# Designing a minibinder for a head-tail adaptor protein

The target is the head-tail adaptor protein from Caldanaerobacter subterraneus.

Target sequence: MNAGDLKHKIQILSKQTIVDKEGFPKEDYVVFANVWAKVTPTQGREFYQAAAVQAEKDMKFTIRYRKGITNDMQVKYNNQIYRIKSIIDWNEEHKYIDLICEAIIDG

Starting binder sequence: DKKKILMIIYDILQKRLDNLQEQQEAIIAAMKQQGGGEEEQQQLQQQFQELVEQQDIVEYILFVIDDMLYEILRSQ

Backbone model:
């Protein structure tokens, strides 16, 4: 993994519960970070079945190691929102993280 | 020893990112604990976005350093 592979800028969104003055809980997504990422479809061959699984595409975003990223966060890339399924810190060196994500249809 | 110097700078900048994240977490906590008005919440949100912008700059520098390190390794 090297910097030449991190060619795409993505937004990591954090879900926060904010309580207003009236006491009503409200969930908002706020930008947690803007990061450079390598974007890789995790299954680029025969996993795309035309009928059954076309709405669930796994996408891998590889970014520099960053603490505080959790599975309840989302990734915004190219006007699409992705749910984070898994966070993988390969090689224990805390240099890069793989975010295994799936697209959410968000209009 | 350019590689060693770049790795030291990389580590320093990574620690800077950790610090910026800690500041963002503190702001999020303040937004939850403040029963303050709209003006106070807007100020906190602005501070949070300023930290995002600072992180963006550090991320770009790290991106450049990674590219430089890659070129050094590839030329060996």
């Amino acid at each position: 993994m090297n910097a030449g592979d991190l060619k795409h800028k993505i937004q990591i969104l954090s879900k926060q519960t904010i309580v207003d003055k009236e006491g009503f809980p409200k969930e908002d997504y706020v930008v947690f970070a803007n990061v450079w990422a390598k974007v890789t479809p995790t299954q680029g061959r025969e996993f795309y079945q035309a009928a059954a699984v076309q709405a669930e595409k796994d996408m891998k975003f590889t970014i520099r190691y960053r603490k505080g990223i959790t599975n309840d966060m989302q990734v915004k890339y190219n006007n699409q929102i992705y749910r984070i399924k898994s966070i993988i810190d390969w090689n224990e060196e805390h240099k890069y993280i793989d975010l295994i994500c799936e697209a959410i249809i968000d209009g | 020893d350019k590689k060693k110097i770049l790795m030291i700078i990389y580590d320093i900048l990574q620690k800077r990112l950790d610090n910026l994240q800690e500041q963002q977490e503190a702001i999020i906590a303040a937004m939850k604990q403040q029963g303050g008005g709209e003006e106070e919440q807007q100020q906190l949100q602005q501070q949070f976005q300023e930290l995002v912008e600072q992180q963006d700059i550090v991320e770009y520098i790290l991106f450049v350093i990674d590219d430089m390190l890659y070129e050094i390794l590839r030329s060996q």

Every structure and outcome here is a computed prediction, and none comes from a binding experiment.

1. What does changing the binder's aspartate 66 to glutamate do? Predicted binding is weaker. The replacement keeps the negative charge and adds one carbon of reach in the second helix. Neither version settles into a reliable position on the target, so there are no contacts to explain the difference. The starting design remains the current lead.

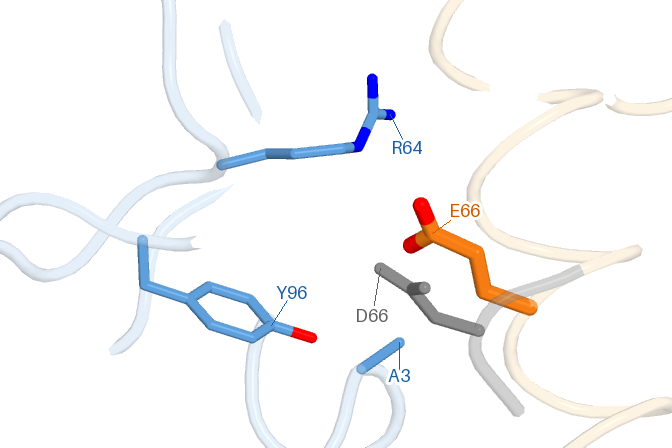
Aspartate 66 to glutamate near the target's Ala3, Arg64 and Tyr96, with the old side chain in gray, the new one in orange and target residues in blue. The close-ups each come from a single predicted structure, whose polar contacts are dashed; the text goes by what most predictions agree on, which may be fewer bonds.

2. How about phenylalanine 63 to isoleucine, in the same helix? This candidate is a better predicted binder and becomes the current lead. The binder now docks in a well-defined way, with Ile63 against the target's Trp36. A compact, branched hydrophobic side chain may fit beside that tryptophan more easily than a bulky ring does.

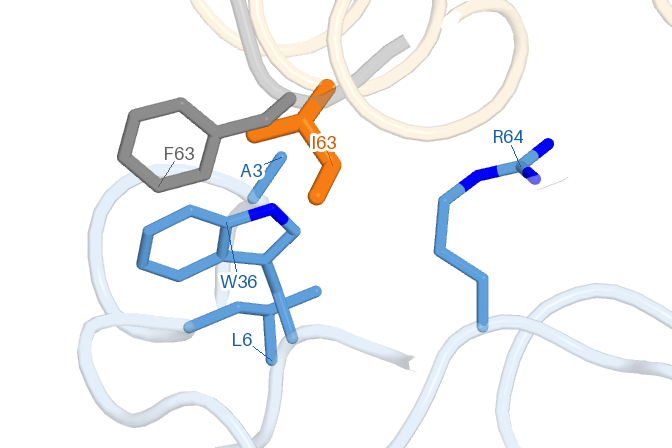
Phenylalanine 63 to isoleucine, with the target's Ala3, Leu6, Trp36 and Arg64.

3. What follows from changing isoleucine 63 to methionine? The replacement is predicted to diminish binding. Where Ile63 rested on the target's Trp36, the model can no longer place the binder with confidence. Methionine and phenylalanine are both hydrophobic, so shape probably matters here as well as greasiness. Ile63 stays.

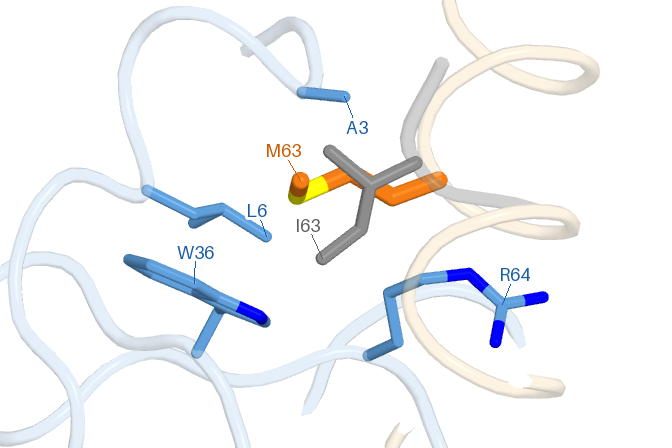
Isoleucine 63 to methionine beside the target's Ala3, Leu6, Trp36 and Arg64.

4. What if glutamine 21 goes to histidine and glutamine 49 to asparagine? The pair makes a poorer predicted binder and is dropped. In the current lead, Gln21 on the first helix lies against the target's Lys67, and Gln49 on the second hydrogen-bonds to the backbone of the target's Val31. With both replaced, the docking becomes uncertain. Asparagine may be too short for that bond, but the two effects cannot be separated.

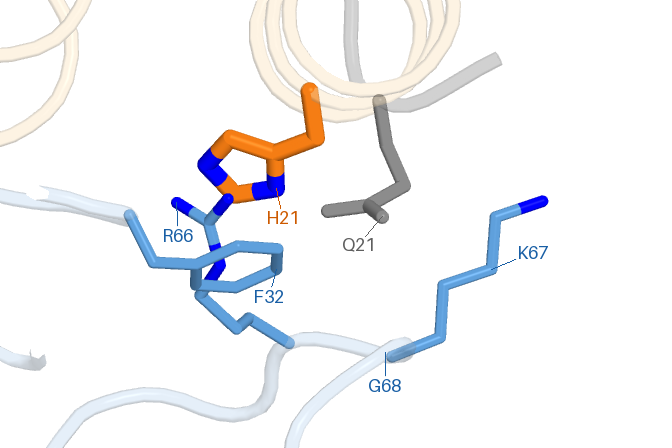
Glutamine 21 to histidine, with the target's Phe32, Arg66 and Lys67.

5. How does the binder fare with aspartate 18 to lysine and glutamine 55 to histidine? Predicted binding is much weaker, and neither replacement is kept. Asp18 only grazed the target's Lys67, while Gln55 hydrogen-bonded to the target's Arg66. The new candidate has no dependable docked position. A lysine near this positive loop could be repelled, and histidine could miss the hydrogen bond, so either may be responsible.

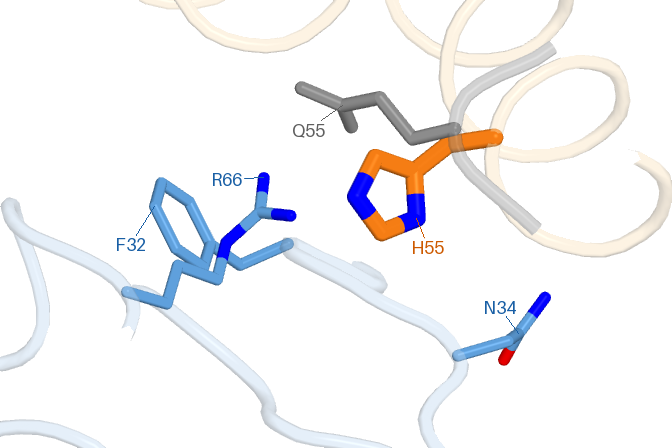
Glutamine 55 to histidine, with the target's Phe32, Asn34 and Arg66.

6. And aspartate 18 to glutamate, on its own? This is a poorer predicted binder, so Asp18 stays. Although the charge is unchanged, a convincing complex no longer forms in the model. The aspartate's faint contact with the target's Lys67 does not explain that sensitivity.

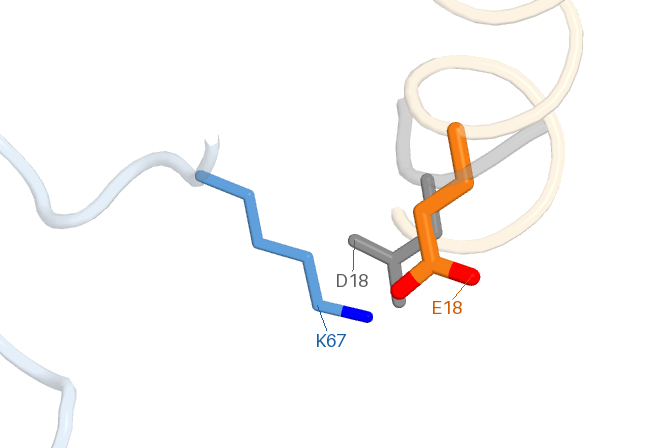
Aspartate 18 to glutamate next to the target's Lys67.

7. What comes of changing glutamate 59 to aspartate? The replacement is predicted to boost binding and joins the current lead. Both acids form a salt bridge, a pairing of opposite charges, from the second helix to the target's Arg64. Elsewhere, the binder's Gln21 gains contact with the target's Arg66, and the binder's Asp66 gives up its own bridge to Arg64. The shorter acid may hold the arginine in a way that better suits the surrounding interface.

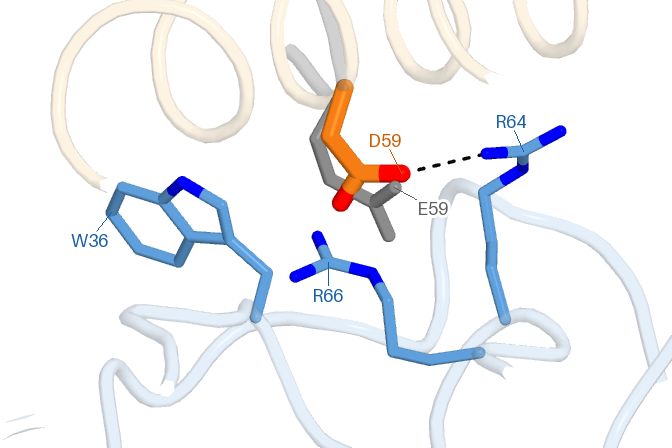
Glutamate 59 to aspartate among the target's Trp36, Arg64 and Arg66.

8. What is the effect of leucine 62 to tryptophan? The candidate is a far poorer predicted binder, and Leu62 stays. Either side chain lies against the target's Arg64, but with tryptophan the first helix loses contacts: Tyr10's hydrogen bond to that arginine, Gln21's packing against the target's Arg66, and Gln24's bond to the backbone of the target's Phe32. The binder's Asp67 gains a hydrogen bond to the target's Asn2. The large ring plausibly shifts the binder, costing more than that one bond returns.

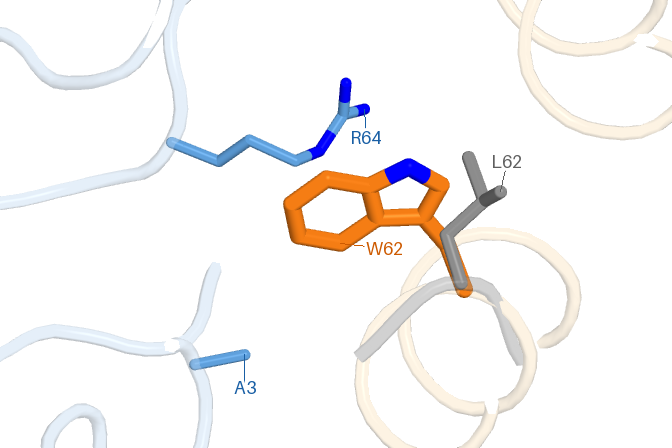
Leucine 62 to tryptophan, with the target's Ala3 and Arg64.

9. Does glutamate 25 to aspartate make a difference? Predicted binding is essentially unchanged, and the current lead keeps Glu25. From the first helix, glutamate forms a salt bridge with the target's Lys67, which the shorter aspartate hardly reaches. The binder's Gln21 also leaves the target's Arg66, and its Gln24 loses the bond to the target's Phe32 backbone. These contacts seem to contribute little here.

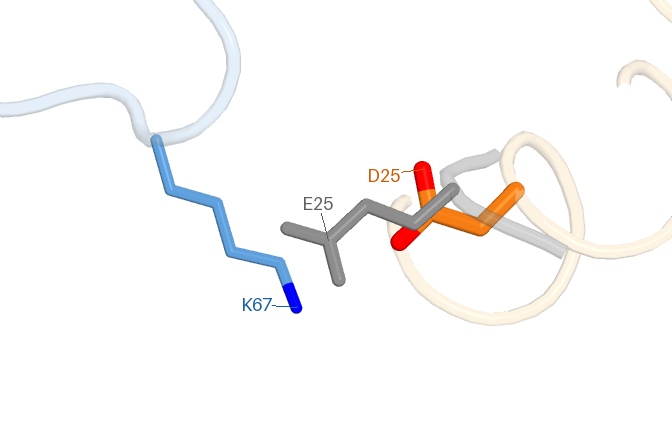
Glutamate 25 to aspartate beside the target's Lys67.

10. What about tyrosine 10 to asparagine? The two are comparable predicted binders, so Tyr10 remains. Tyrosine hydrogen-bonds from the first helix to the target's Arg64, whereas asparagine only brushes it. The arginine also switches its salt bridge from the binder's Asp59 to the binder's Asp66, which loses contact with the target's Ala3. Having another acid available may cushion the change.

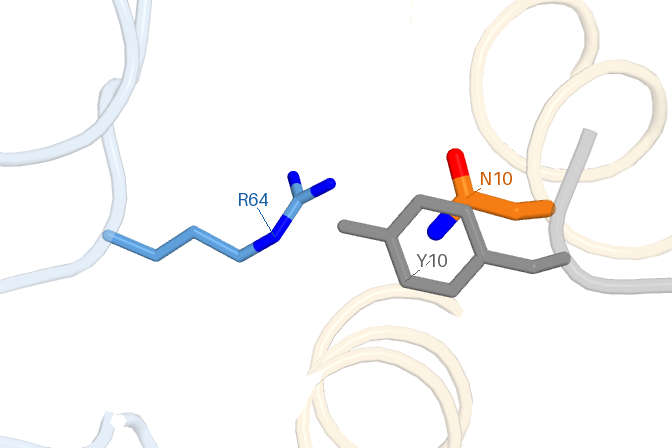
Tyrosine 10 to asparagine near the target's Arg64.

11. Where does glutamine 21 to glutamate leave the design? Predicted binding stays about level, and the replacement is not adopted. Gln21 touches the target's Arg66 and Lys67, while Glu21 stays against Arg66 alone and forms a salt bridge with it. The binder's Glu38 gains contact with the target's Lys21, but the binder's Gln24 loses its bond to the target's Phe32 and its Gln45 leaves the target's Ile18. The gains and losses may simply cancel.

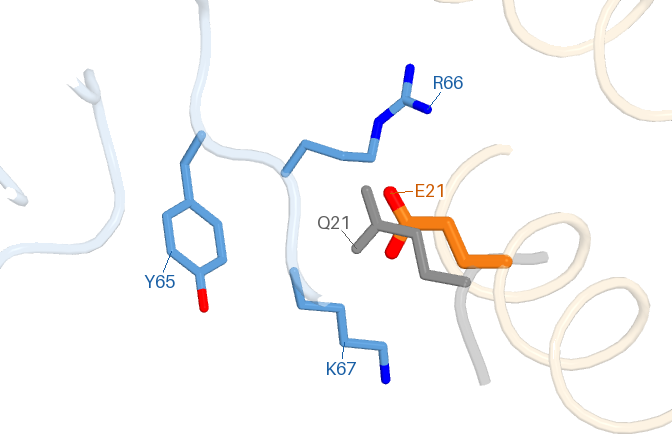
Glutamine 21 to glutamate, with the target's Tyr65, Arg66 and Lys67.

12. What happens with glutamine 24 to valine plus leucine 62 to tyrosine? Together they are predicted to diminish binding sharply, and both are discarded. Gln24 packed against the target's Phe32 and hydrogen-bonded to its backbone, while Leu62 rested on the target's Arg64. Now the binder's placement is unresolved. Valine's side chain cannot hydrogen-bond, and tyrosine puts another large ring where tryptophan fared badly, but this candidate cannot show which matters more.

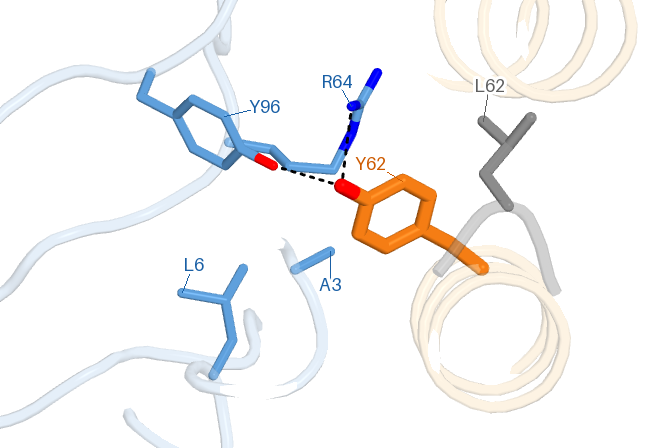
Leucine 62 to tyrosine, with the target's Ala3, Leu6, Arg64 and Tyr96.

13. What does glutamine 24 to leucine do by itself? Predicted binding is far weaker, so Gln24 stays. Leucine might seem a natural neighbor for the target's Phe32, yet the model finds no trustworthy docking. Both hydrophobic replacements at this position appear in much poorer candidates, suggesting a need for a polar side chain. The backbone hydrogen bond is probably not the whole reason, since candidates 9 and 11 lose it at little cost.

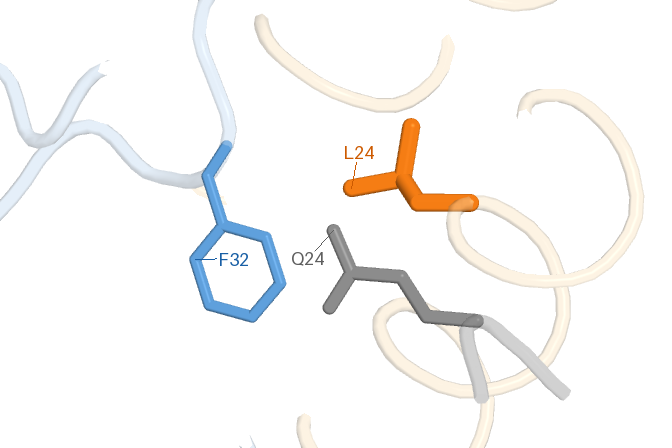
Glutamine 24 to leucine next to the target's Phe32.

14. How do glutamate 38 to leucine and aspartate 67 to glutamate perform together? They give a better predicted binder, and both enter the current lead. At one end of the second helix, Glu38 touched the target's Gly23, and Leu38 reaches both Gly23 and the hydrophobic Val19. Toward the other end, Asp67 skimmed the target's Ala3 and Gly4, and the longer Glu67 hydrogen-bonds to the Gly4 backbone. Either new contact could account for the gain.

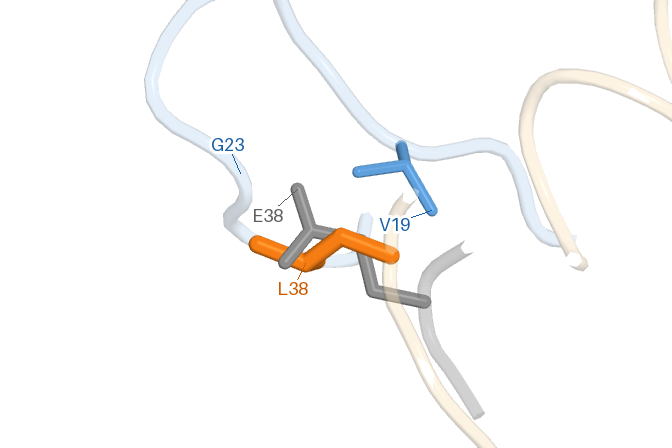
Glutamate 38 to leucine, with the target's Val19 and Gly23.

15. What results from aspartate 56 to glutamate? Predicted binding is stronger, and the replacement is carried forward. In the middle of the second helix, Asp56 already formed a salt bridge with the target's Lys9 and touched the target's Asn34. Glu56 keeps both contacts, packs along the lysine and adds a hydrogen bond to the asparagine. The binder's Val52 also meets the target's Ala33. The extra carbon appears to let one acid engage two partners fully.

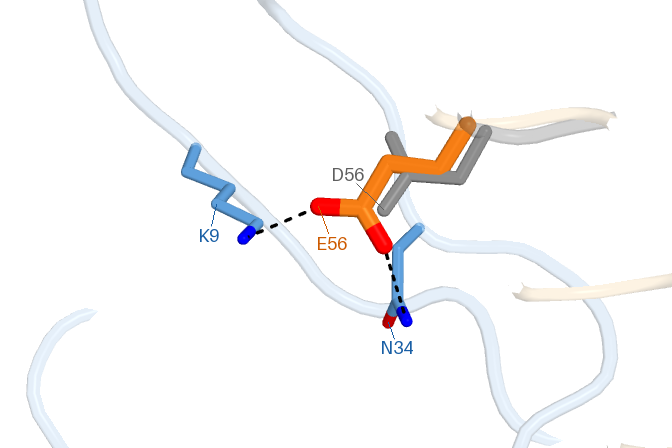
Aspartate 56 to glutamate beside the target's Lys9 and Asn34.

16. What if glutamate 56 goes to glutamine and isoleucine 63 to valine? This combination is predicted to diminish binding and is set aside. Neutral Gln56 still hydrogen-bonds to the target's Asn34 but loses Lys9. Ile63 nestled among the target's Ala3, Leu6, Trp36 and Arg64, whereas the smaller valine reaches only Leu6 and Arg64. The binder's Asp66 regains its bridge to Arg64, apparently too little to compensate. The lost charge and the thinner packing could each contribute.

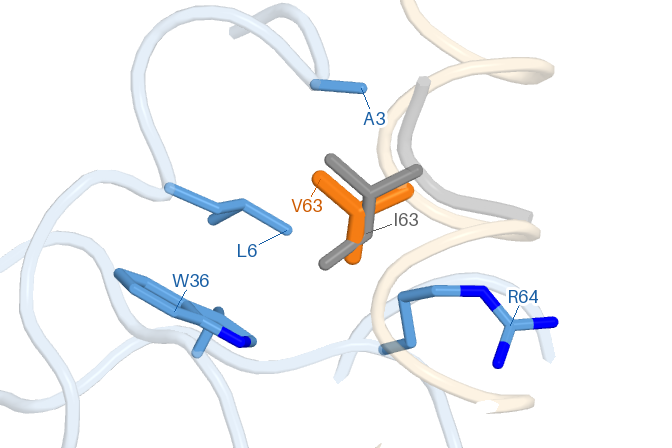
Isoleucine 63 to valine among the target's Ala3, Leu6, Trp36 and Arg64.

17. And glutamate 56 to valine alone? The result is a poorer predicted binder, so Glu56 is retained. Valine touches the target's Asn34, as the binder's Val52 now does too, but the hydrogen bond to Asn34 and the salt bridge to the target's Lys9 are gone. Taken with the aspartate and glutamine versions, this suggests that the position benefits from both length and negative charge.

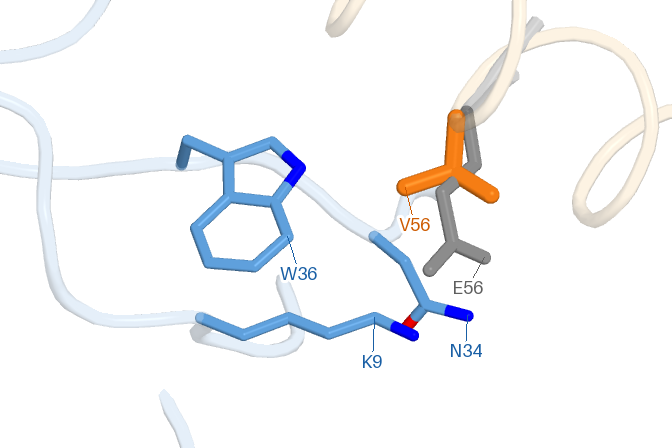
Glutamate 56 to valine, with the target's Lys9, Asn34 and Trp36.

18. What do glutamine 41 to leucine and glutamine 55 to glutamate bring? Predicted binding is stronger, and the candidate becomes the current lead. Gln41 lay against the target's Val19, and Leu41 covers Thr17 as well. At binder position 55, a hydrogen bond to the target's Arg66 becomes a salt bridge. The binder's Gln21 also picks up contact with Arg66, and its Leu38 shifts from the target's Gly23 to Pro25. Broader hydrophobic cover and charge pairing are both plausible causes, though neither is tested alone.

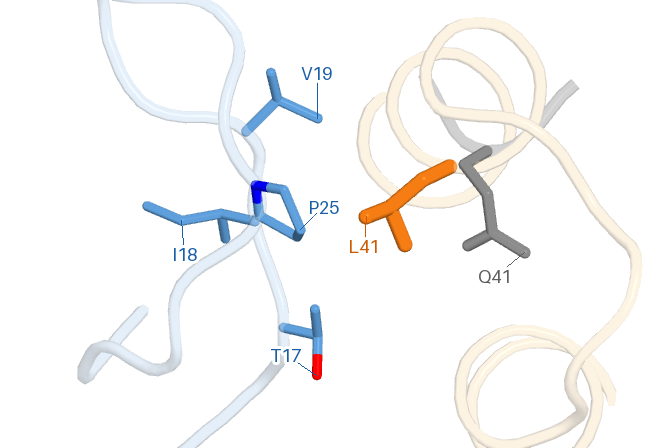
Glutamine 41 to leucine, with the target's Thr17, Ile18, Val19 and Pro25.

19. How does phenylalanine 48 to histidine compare? It has little effect on predicted binding, and Phe48 is kept. From the second helix, phenylalanine rests against the target's Gln16 and Phe32, while the smaller, more polar histidine makes only glancing contact with Gln16 and Val31. The contacts do not reveal why that loss is tolerated.

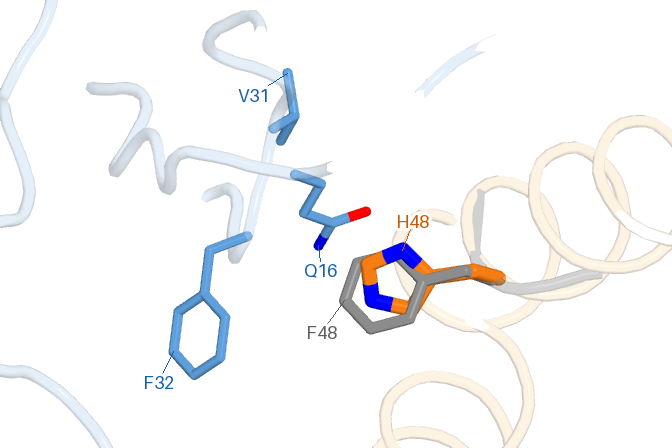
Phenylalanine 48 to histidine near the target's Gln16, Val31 and Phe32.

The best design overall is candidate 18, a far better predicted binder than the start and one with a confidently modelled interface. It carries Leu38, Leu41, Glu55, Glu56, Asp59, Ile63 and Glu67.

Final binder sequence: DKKKILMIIYDILQKRLDNLQEQQEAIIAAMKQQGGGLEELQQLQQQFQELVEQEEIVDYILIVIDEMLYEILRSQ

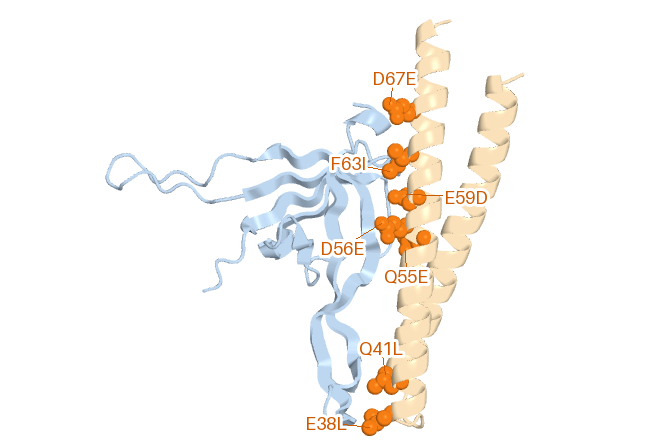
The final complex, with the target in pale blue, the binder in pale orange and side chains that differ from the start as orange spheres.

For this target, the predictions favor a binder whose second helix lays a row of acids between two hydrophobic anchors. One anchor is Ile63, set among the target's Ala3, Leu6, Trp36 and Arg64, with Tyr60 also against Trp36 and Leu62 against Arg64. The other is Leu38 and Leu41, covering the target's Thr17, Val19 and Pro25, although each arrived alongside another replacement.

The acids need the appropriate reach. The predictions prefer glutamate at binder position 56 for the target's Lys9 and Asn34, and aspartate at 59 for the target's Arg64. Glu55, also introduced as half of a pair, meets the target's Arg66. On the first helix, they favor keeping Asp18 and the polar Gln24, which hydrogen-bonds to the target's Arg66 in the final model. Binder positions 10, 21, 25 and 48 each tolerate the single replacement tested alone there.

The predictions argue against large aromatic rings at binder position 62, phenylalanine or methionine at 63, hydrophobic side chains at 24 and removing the charge at 56.